# Designing a minibinder against a Deinococcus DUF3124 protein

The target is a DUF3124 domain-containing protein from Deinococcus.

Target sequence: MKKTLLLACLSLFASAGAGSIPGTKVSYKIAQDAMTGGSASMVFVDATEDTSGKTYMALVCDLGNATFRFYSKTSLGSRAGEQVLFFYRADDNRLRTAEGTLREDTKTGKLSVLDFKYDSPALFQTFATARMKVVARVNRNSMSSMTLTFPVKGFMQGFRTIGNCE

Starting minibinder: MSEKSEEELEEELFKILIRQRRRFWKLLKRLEELNVPQDVLKRFADIFNELQNNGASEEEMEAFFRLMERVIKEAEKAQQ

Predicted structure:
């Protein structure tokens, strides 16, 4: 996650607006929802297979809840709203599944974002407790599967740094 | 006796998980269409994910799906 943004607050300090966890694939962005005053912060975990930093899992704070989205460099399907099956496992643990809802990435115009409406608690538990990594397979409709590796070192540190979605 | 390789057994596991997830999603979407409250839908998802994480048998998963089907029938009756 190569963007460092943010930080143009007239207020005193936006000094912790964005950063990375050194030695890890984890970065974060601290933000507040202007309408609710609640956290809109994010934690990003880059997939090792994409060195451009455009393929990653994102934890997104929303109304006090940690929700997950997956961002891909490439298209994941052909119709917004379609379901894309996401297989994942921590380390050598049991294989799990999640349903992602396909959305357009507003920055690129591609159908390359999965939103995990119902499976975010399971994803959070998996990313929070994995020892080394979460490996995922994205089962794209009518396209070849993608296999991705998300090193989890630094994930909980990032989550704490953004204030636990509080 | 069958001499299935580890790769063939793993492919069968993927197929089972796909069928379970697709059936779960179909049932959950039906409940959503019936305006069942979101916290109930999230509870069903938590249960499904826990069953999968704990390696529930096909019989245990089927029992869970039948429970969801009963709730769908009750919700349909209440809507109509």
């Amino acid at each position: 996650m190569k963007k460092t943004l943010l930080l143009a607050c007239l207020s005193l300090f936006a000094s912790a607006g964005a950063g990375s966890i050194p030695g890890t694939k984890v970065s974060y962005k601290i933000a507040q929802d202007a309408m609710t005053g609640g956290s809109a912060s994010m934690v990003f975990v880059d997939a090792t297979e994409d060195t451009s930093g455009k393929t990653y899992m994102a934890l997104v704070c929303d109304l006090g809840n940690a929700t997950f989205r997956f961002y891909s460099k490439t298209s994941l399907g052909s119709r917004a709203g379609e379901q894309v099956l996401f297989f994942y496992r921590a380390d050598d643990n049991r294989l799990r599944t999640a349903e992602g809802t396909l959305r357009e990435d507003t920055k690129t115009g591609k159908l390359s974002v999965l939103d995990f409406k119902y499976d975010s608690p399971a994803l959070f538990q998996t990313f929070a407790t994995a020892r080394m990594k979460v490996v995922a397979r994205v089962n794209r409709n009518s396209m070849s599967s993608m296999t991705l590796t998300f090193p989890v070192k630094g994930f909980m540190q990032g989550f704490r740094t953004i204030g636990n979605c509080e | 006796m069958s001499e299935k390789s580890e790769e063939e057994l793993e492919e069968e596991l993927f197929k089972i998980l796909i069928r379970q997830r697709r059936r779960f999603w179909k049932l959950l979407k039906r409940l959503e269409e019936l305006n069942v409250p979101q916290d109930v839908l999230k509870r069903f998802a938590d249960i499904f994910n826990e069953l999968q994480n704990n390696g529930a048998s096909e019989e245990e998963m089927e029992a869970f799906f039948r429970l969801m089907e009963r709730v769908i029938k009750e919700a349909e009756k209440a809507q109509q």

Every structure here is a computed model of target and binder, and every binding outcome is a prediction rather than a measurement.

## The binder's helices and the target's strands

Does predicted binding rise with I18A+R21Q+R22V+G55L? No, it falls sharply. In the starting design, our template, helix 1 rests I18 on the target's L85 and F87. Binder R21 hydrogen-bonds to target T97 and pairs with D119, while R22 pairs with target E99. The variant has no reliable docked position, plausibly because it gives up both hydrophobic bulk and positive charge.

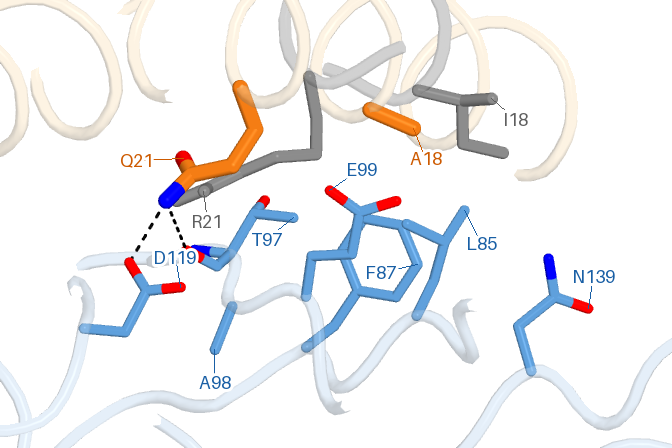
R21Q and I18A near target L85, F87, T97 and D119, with old side chains gray, new ones orange and target residues blue. Dashes in these pictures mark polar contacts in a single prediction; only those that persist from model to model count as bonds in the text.

Is modelled binding lower or higher after R21Q+R22S+W25H+F48L? Much lower. Both arginines go again, and a smaller, more polar ring replaces the tryptophan lying against target Q83, E99 and Y118. No convincing complex forms, and the substitutions cannot be judged separately.

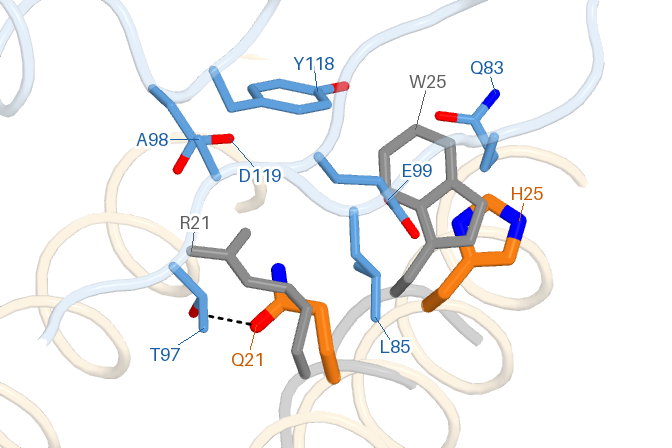
R21Q and W25H near target Q83, T97, E99, Y118 and D119.

How does L17F+L41Q+F48W+N54E alter predicted recognition? It worsens greatly, leaving the binder's placement uncertain. In the template, L17 touches target L95 and L41 touches target Y118. Crowding the first contact or making the second polar could be responsible.

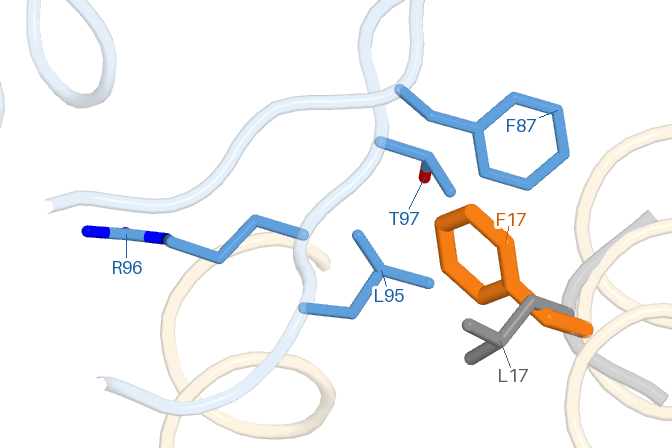
L17F, laid onto the template's pose, near target F87, L95 and T97.

Is binding expected to rise with Q52E? Yes, and this variant becomes the template. The helix 2 glutamate keeps glutamine's hydrogen bonds to the backbone and side chain of target T97, and also settles against target R96. Its negative charge probably suits that arginine's neighbourhood, although no salt bridge appears.

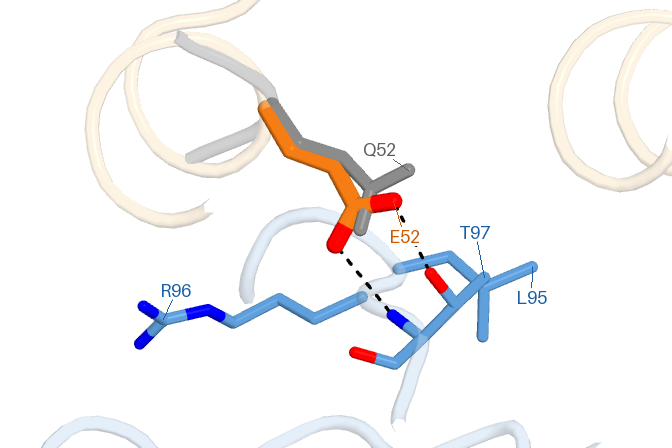
Q52E beside target L95, R96 and T97.

## Around the target's F87, T97 and D119

Does L13M+L17Y+Q38F+N49K leave predicted binding lower or higher? Far lower, with no dependable docking. Binder Q38 and N49 hydrogen-bond to target Y118 and D119 in the template. Phenylalanine cannot replace the first bond, and lysine, though opposite in charge to D119, may be too long for the second site.

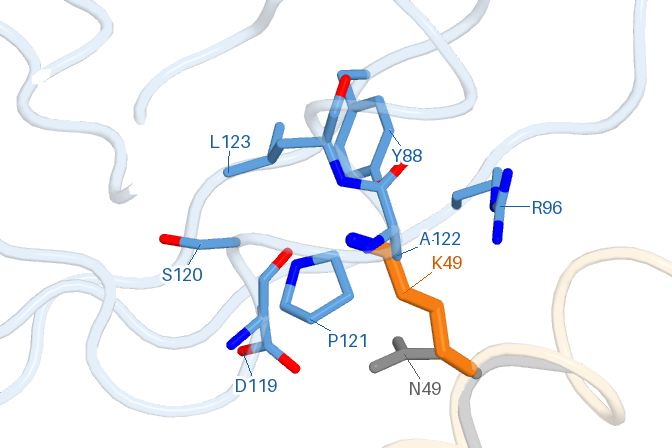
N49K, overlaid on the template's pose, near target R96, D119 and A122.

What does N49H alone do to modelled recognition? It makes it much worse. Like asparagine, histidine hydrogen-bonds to target D119 and touches A122, and it now presses on D119 too. Binder R21 gains a salt bridge to target E99, but both R21 and L17 lose contacts with target T97. The bulkier ring may nudge the binder out of position.

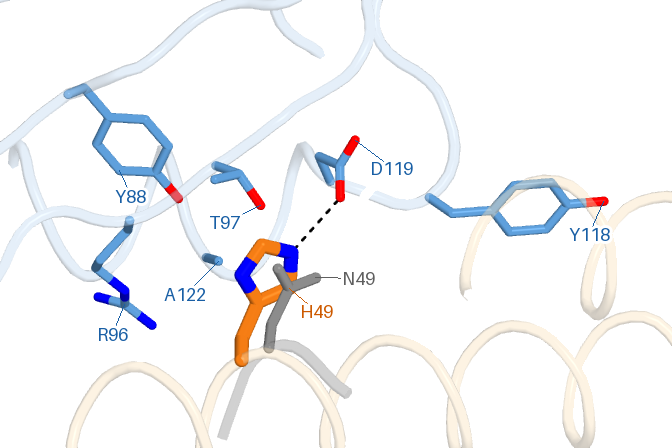
N49H among target R96, T97, D119 and A122.

Does computed binding rise after I18H? No, it drops steeply, and the model cannot place the binder with confidence. Isoleucine covers the target's hydrophobic L85 and F87, a patch that a flat, polar ring probably fits poorly.

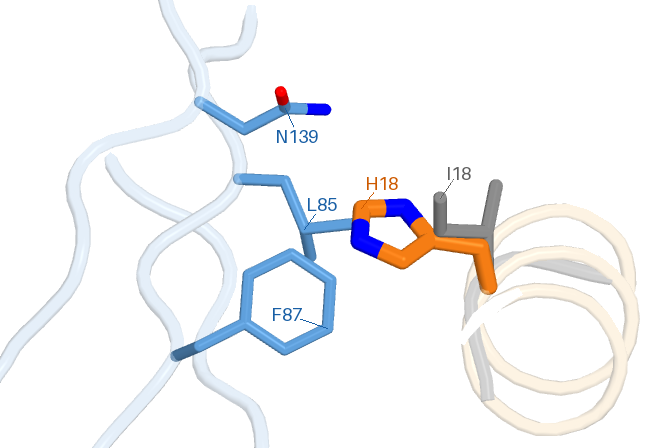
I18H, placed on the template's pose, beside target L85, F87 and N139.

Is predicted binding lower or higher with A45M? Much lower. This helix 2 alanine sits against target Y118, and methionine reaches D119 as well. However, binder Q38 and K42 lose their contacts with Y118, and N49 loses its bond to target D119. The longer side chain seems to wedge the surfaces apart.

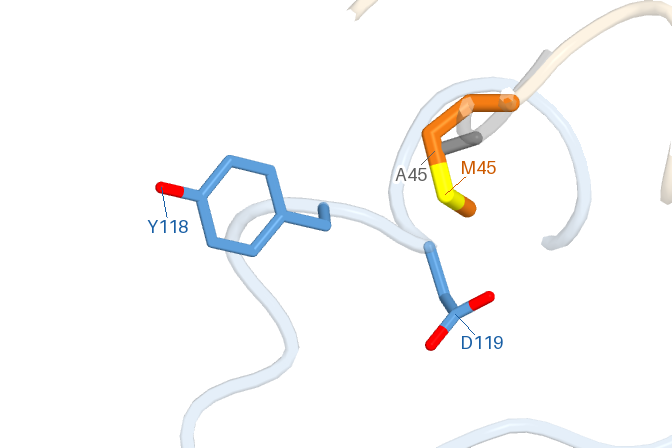
A45M against target Y118 and D119.

How does L13W+L17F+E32L+E52D change predicted recognition? It deteriorates badly, and no clear binding position emerges. Leucine cannot make E32's salt bridge to target K117 or its hydrogen bond to Y118. Aspartate keeps E52's charge but may fall short of target T97, and the added aromatic rings could crowd target L95.

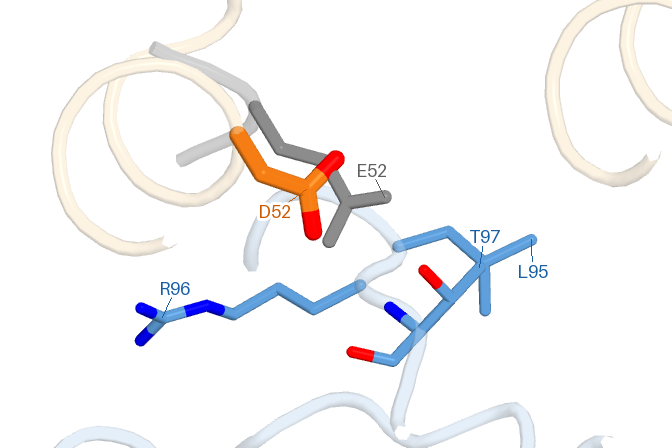
E52D, laid onto the template's pose, near target L95, R96 and T97.

Does modelled binding rise with I18V? No, it stays about level, and the template keeps isoleucine. Valine still touches target L85 and F87. Together with the histidine result, this suggests that a branched hydrophobic side chain matters more here than its exact length.

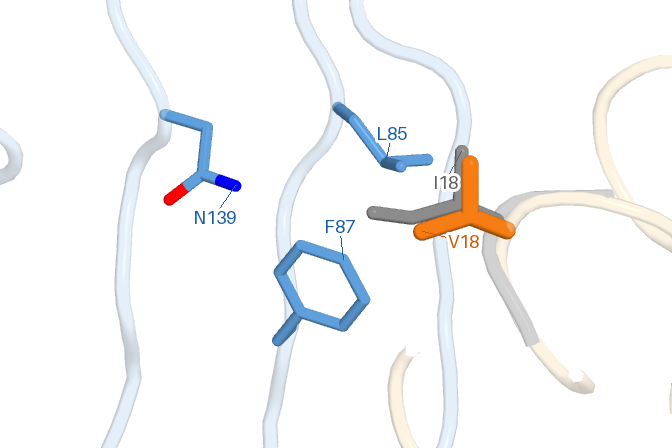
I18V beside target L85, F87 and N139.

Is binding expected to be lower or higher after L13Q+F14V+L17E+A45E? Far lower, with no trustworthy complex. In the template, F14 spans target F87, L95 and R137, while L17 meets F87, L95 and T97. Shrinking one and charging the other likely spoils this hydrophobic cluster, and E45 also puts an acid near target D119.

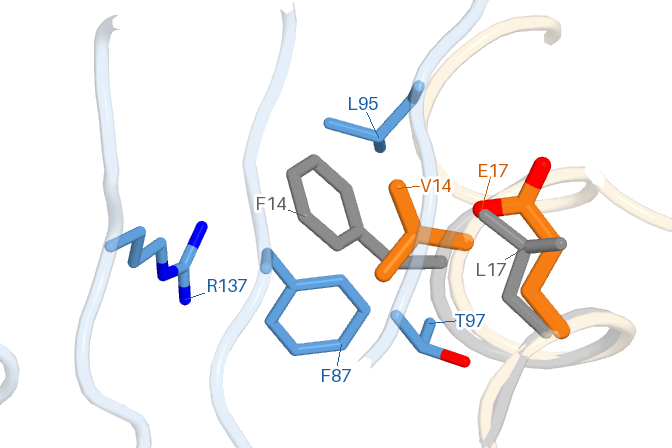
F14V and L17E, overlaid on the template's pose, near target F87, L95, T97 and R137.

How does I18S+R21Q+E52Q+N53A affect computed recognition? It becomes much worse, and the docking is again uncertain. Serine offers little to target L85 and F87, and glutamine cannot form R21's salt bridge with target D119. R21Q has so far accompanied only large losses, but never on its own.

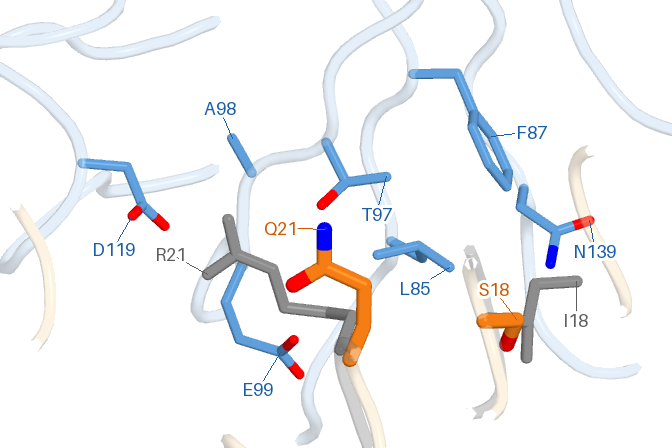
R21Q and I18S, placed on the template's pose, near target L85, F87, T97 and D119.

Does predicted binding rise with F14M+L17M+E52Q+L67A? No, it falls. M14 keeps target F87 but loses L95 and R137, while M17 trades F87 for target R96. Q52 still bonds to target T97 but no longer rests on R96, and position 67 has no steady contact either way. A new salt bridge from binder E10 to target R89 apparently fails to compensate.

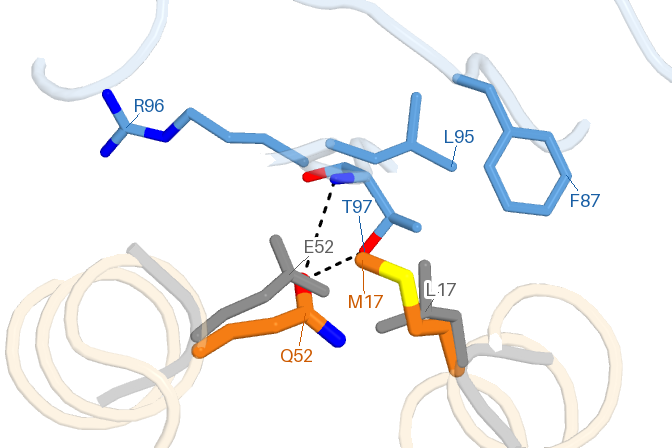
E52Q and L17M near target F87, L95, R96 and T97.

## The target's Y118 loop and R96 strand

Is modelled binding lower or higher after K29M+Q38E+K42Y+N53A? Higher, so all four substitutions join the template. M29 reaches target Y118, where K29 had no steady contact, and Y42 extends lysine's contact with Y118 to target K117 and P121. E38 gives up a hydrogen bond to Y118 and takes over the K117 salt bridge from binder E32. A53 stays against target R96 but loses a backbone hydrogen bond to R94. Fuller burial of Y118 may explain the gain, though no substitution can be credited alone.

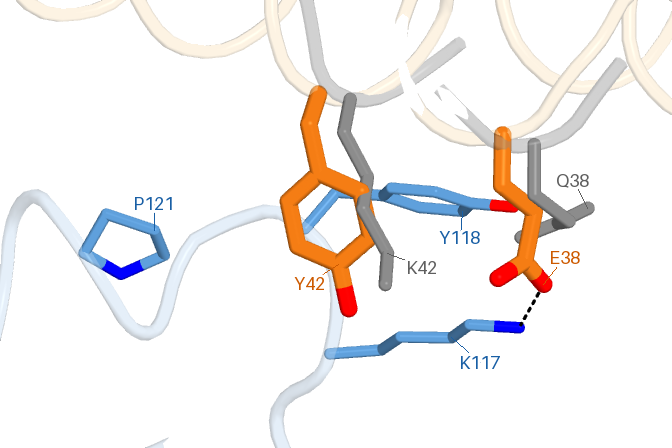
K42Y and Q38E beside target K117, Y118 and P121.

How does A45L alter predicted recognition? It worsens greatly. Leucine touches target Y118 as alanine does, but binder N49 loses target D119 and A122, and Y42 loses target K117. As with methionine, extra bulk appears to push its neighbours off the target.

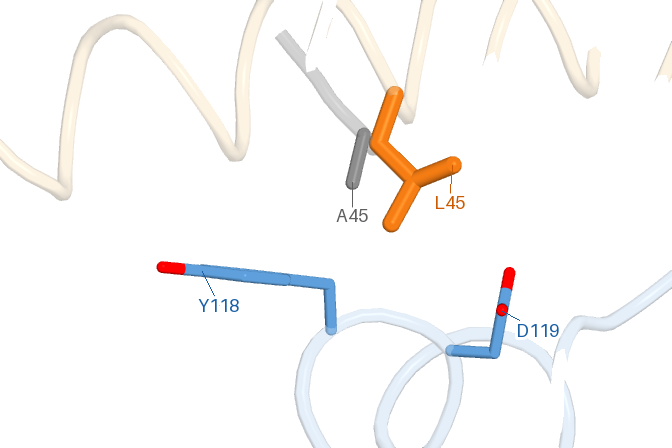
A45L against target Y118 and D119.

Is binding expected to rise with E52R? No, it falls. Glutamate bonds to target T97 and lies against R96, whereas arginine only grazes target R94. Binder R21 also loses a hydrogen bond to T97 while gaining a salt bridge to target E99. Repulsion from R96 may turn the new arginine away.

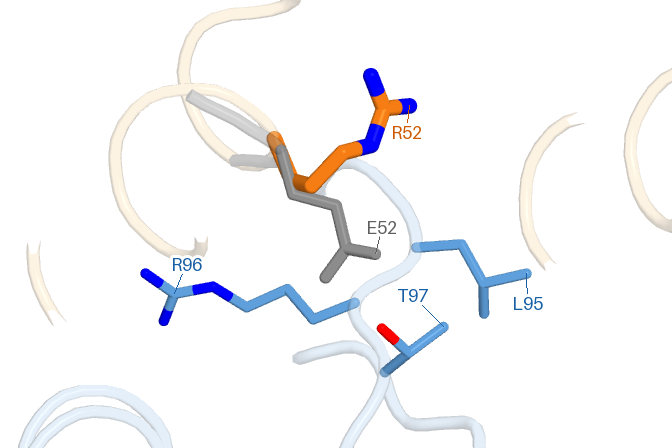
E52R near target L95, R96 and T97.

## What this target asks of a binder

The best design carries K29M+Q38E+K42Y+Q52E+N53A. It has a confidently modelled interface and is predicted to bind far better than the start.

Final sequence: MSEKSEEELEEELFKILIRQRRRFWKLLMRLEELNVPEDVLYRFADIFNELEANGASEEEMEAFFRLMERVIKEAEKAQQ

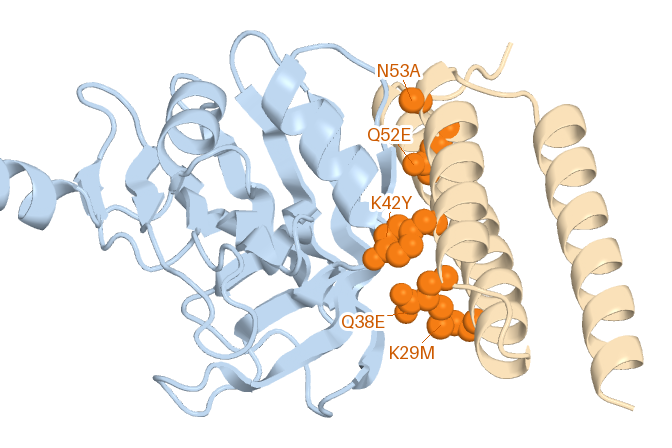
The final complex, with the target pale blue, the binder pale orange and side chains that differ from the start as orange spheres.

Against the target's L85, F87 and L95, the predictions favor hydrophobic binder residues: F14, L17, and isoleucine or valine at 18. Around target T97 and D119, they favor a polar network of binder R21, a compact N49, and E52 beside target R96. Target Y118 is best enclosed by binder W25, L28, M29, E32, L41 and Y42, with E38 facing target K117 and a small alanine at 45.

Single substitutions give the clearest warnings: avoid histidine at binder positions 18 and 49, bulk at 45, and arginine at 52. Removing R21 or shrinking F14 also looks risky, although those changes come only in combination with others.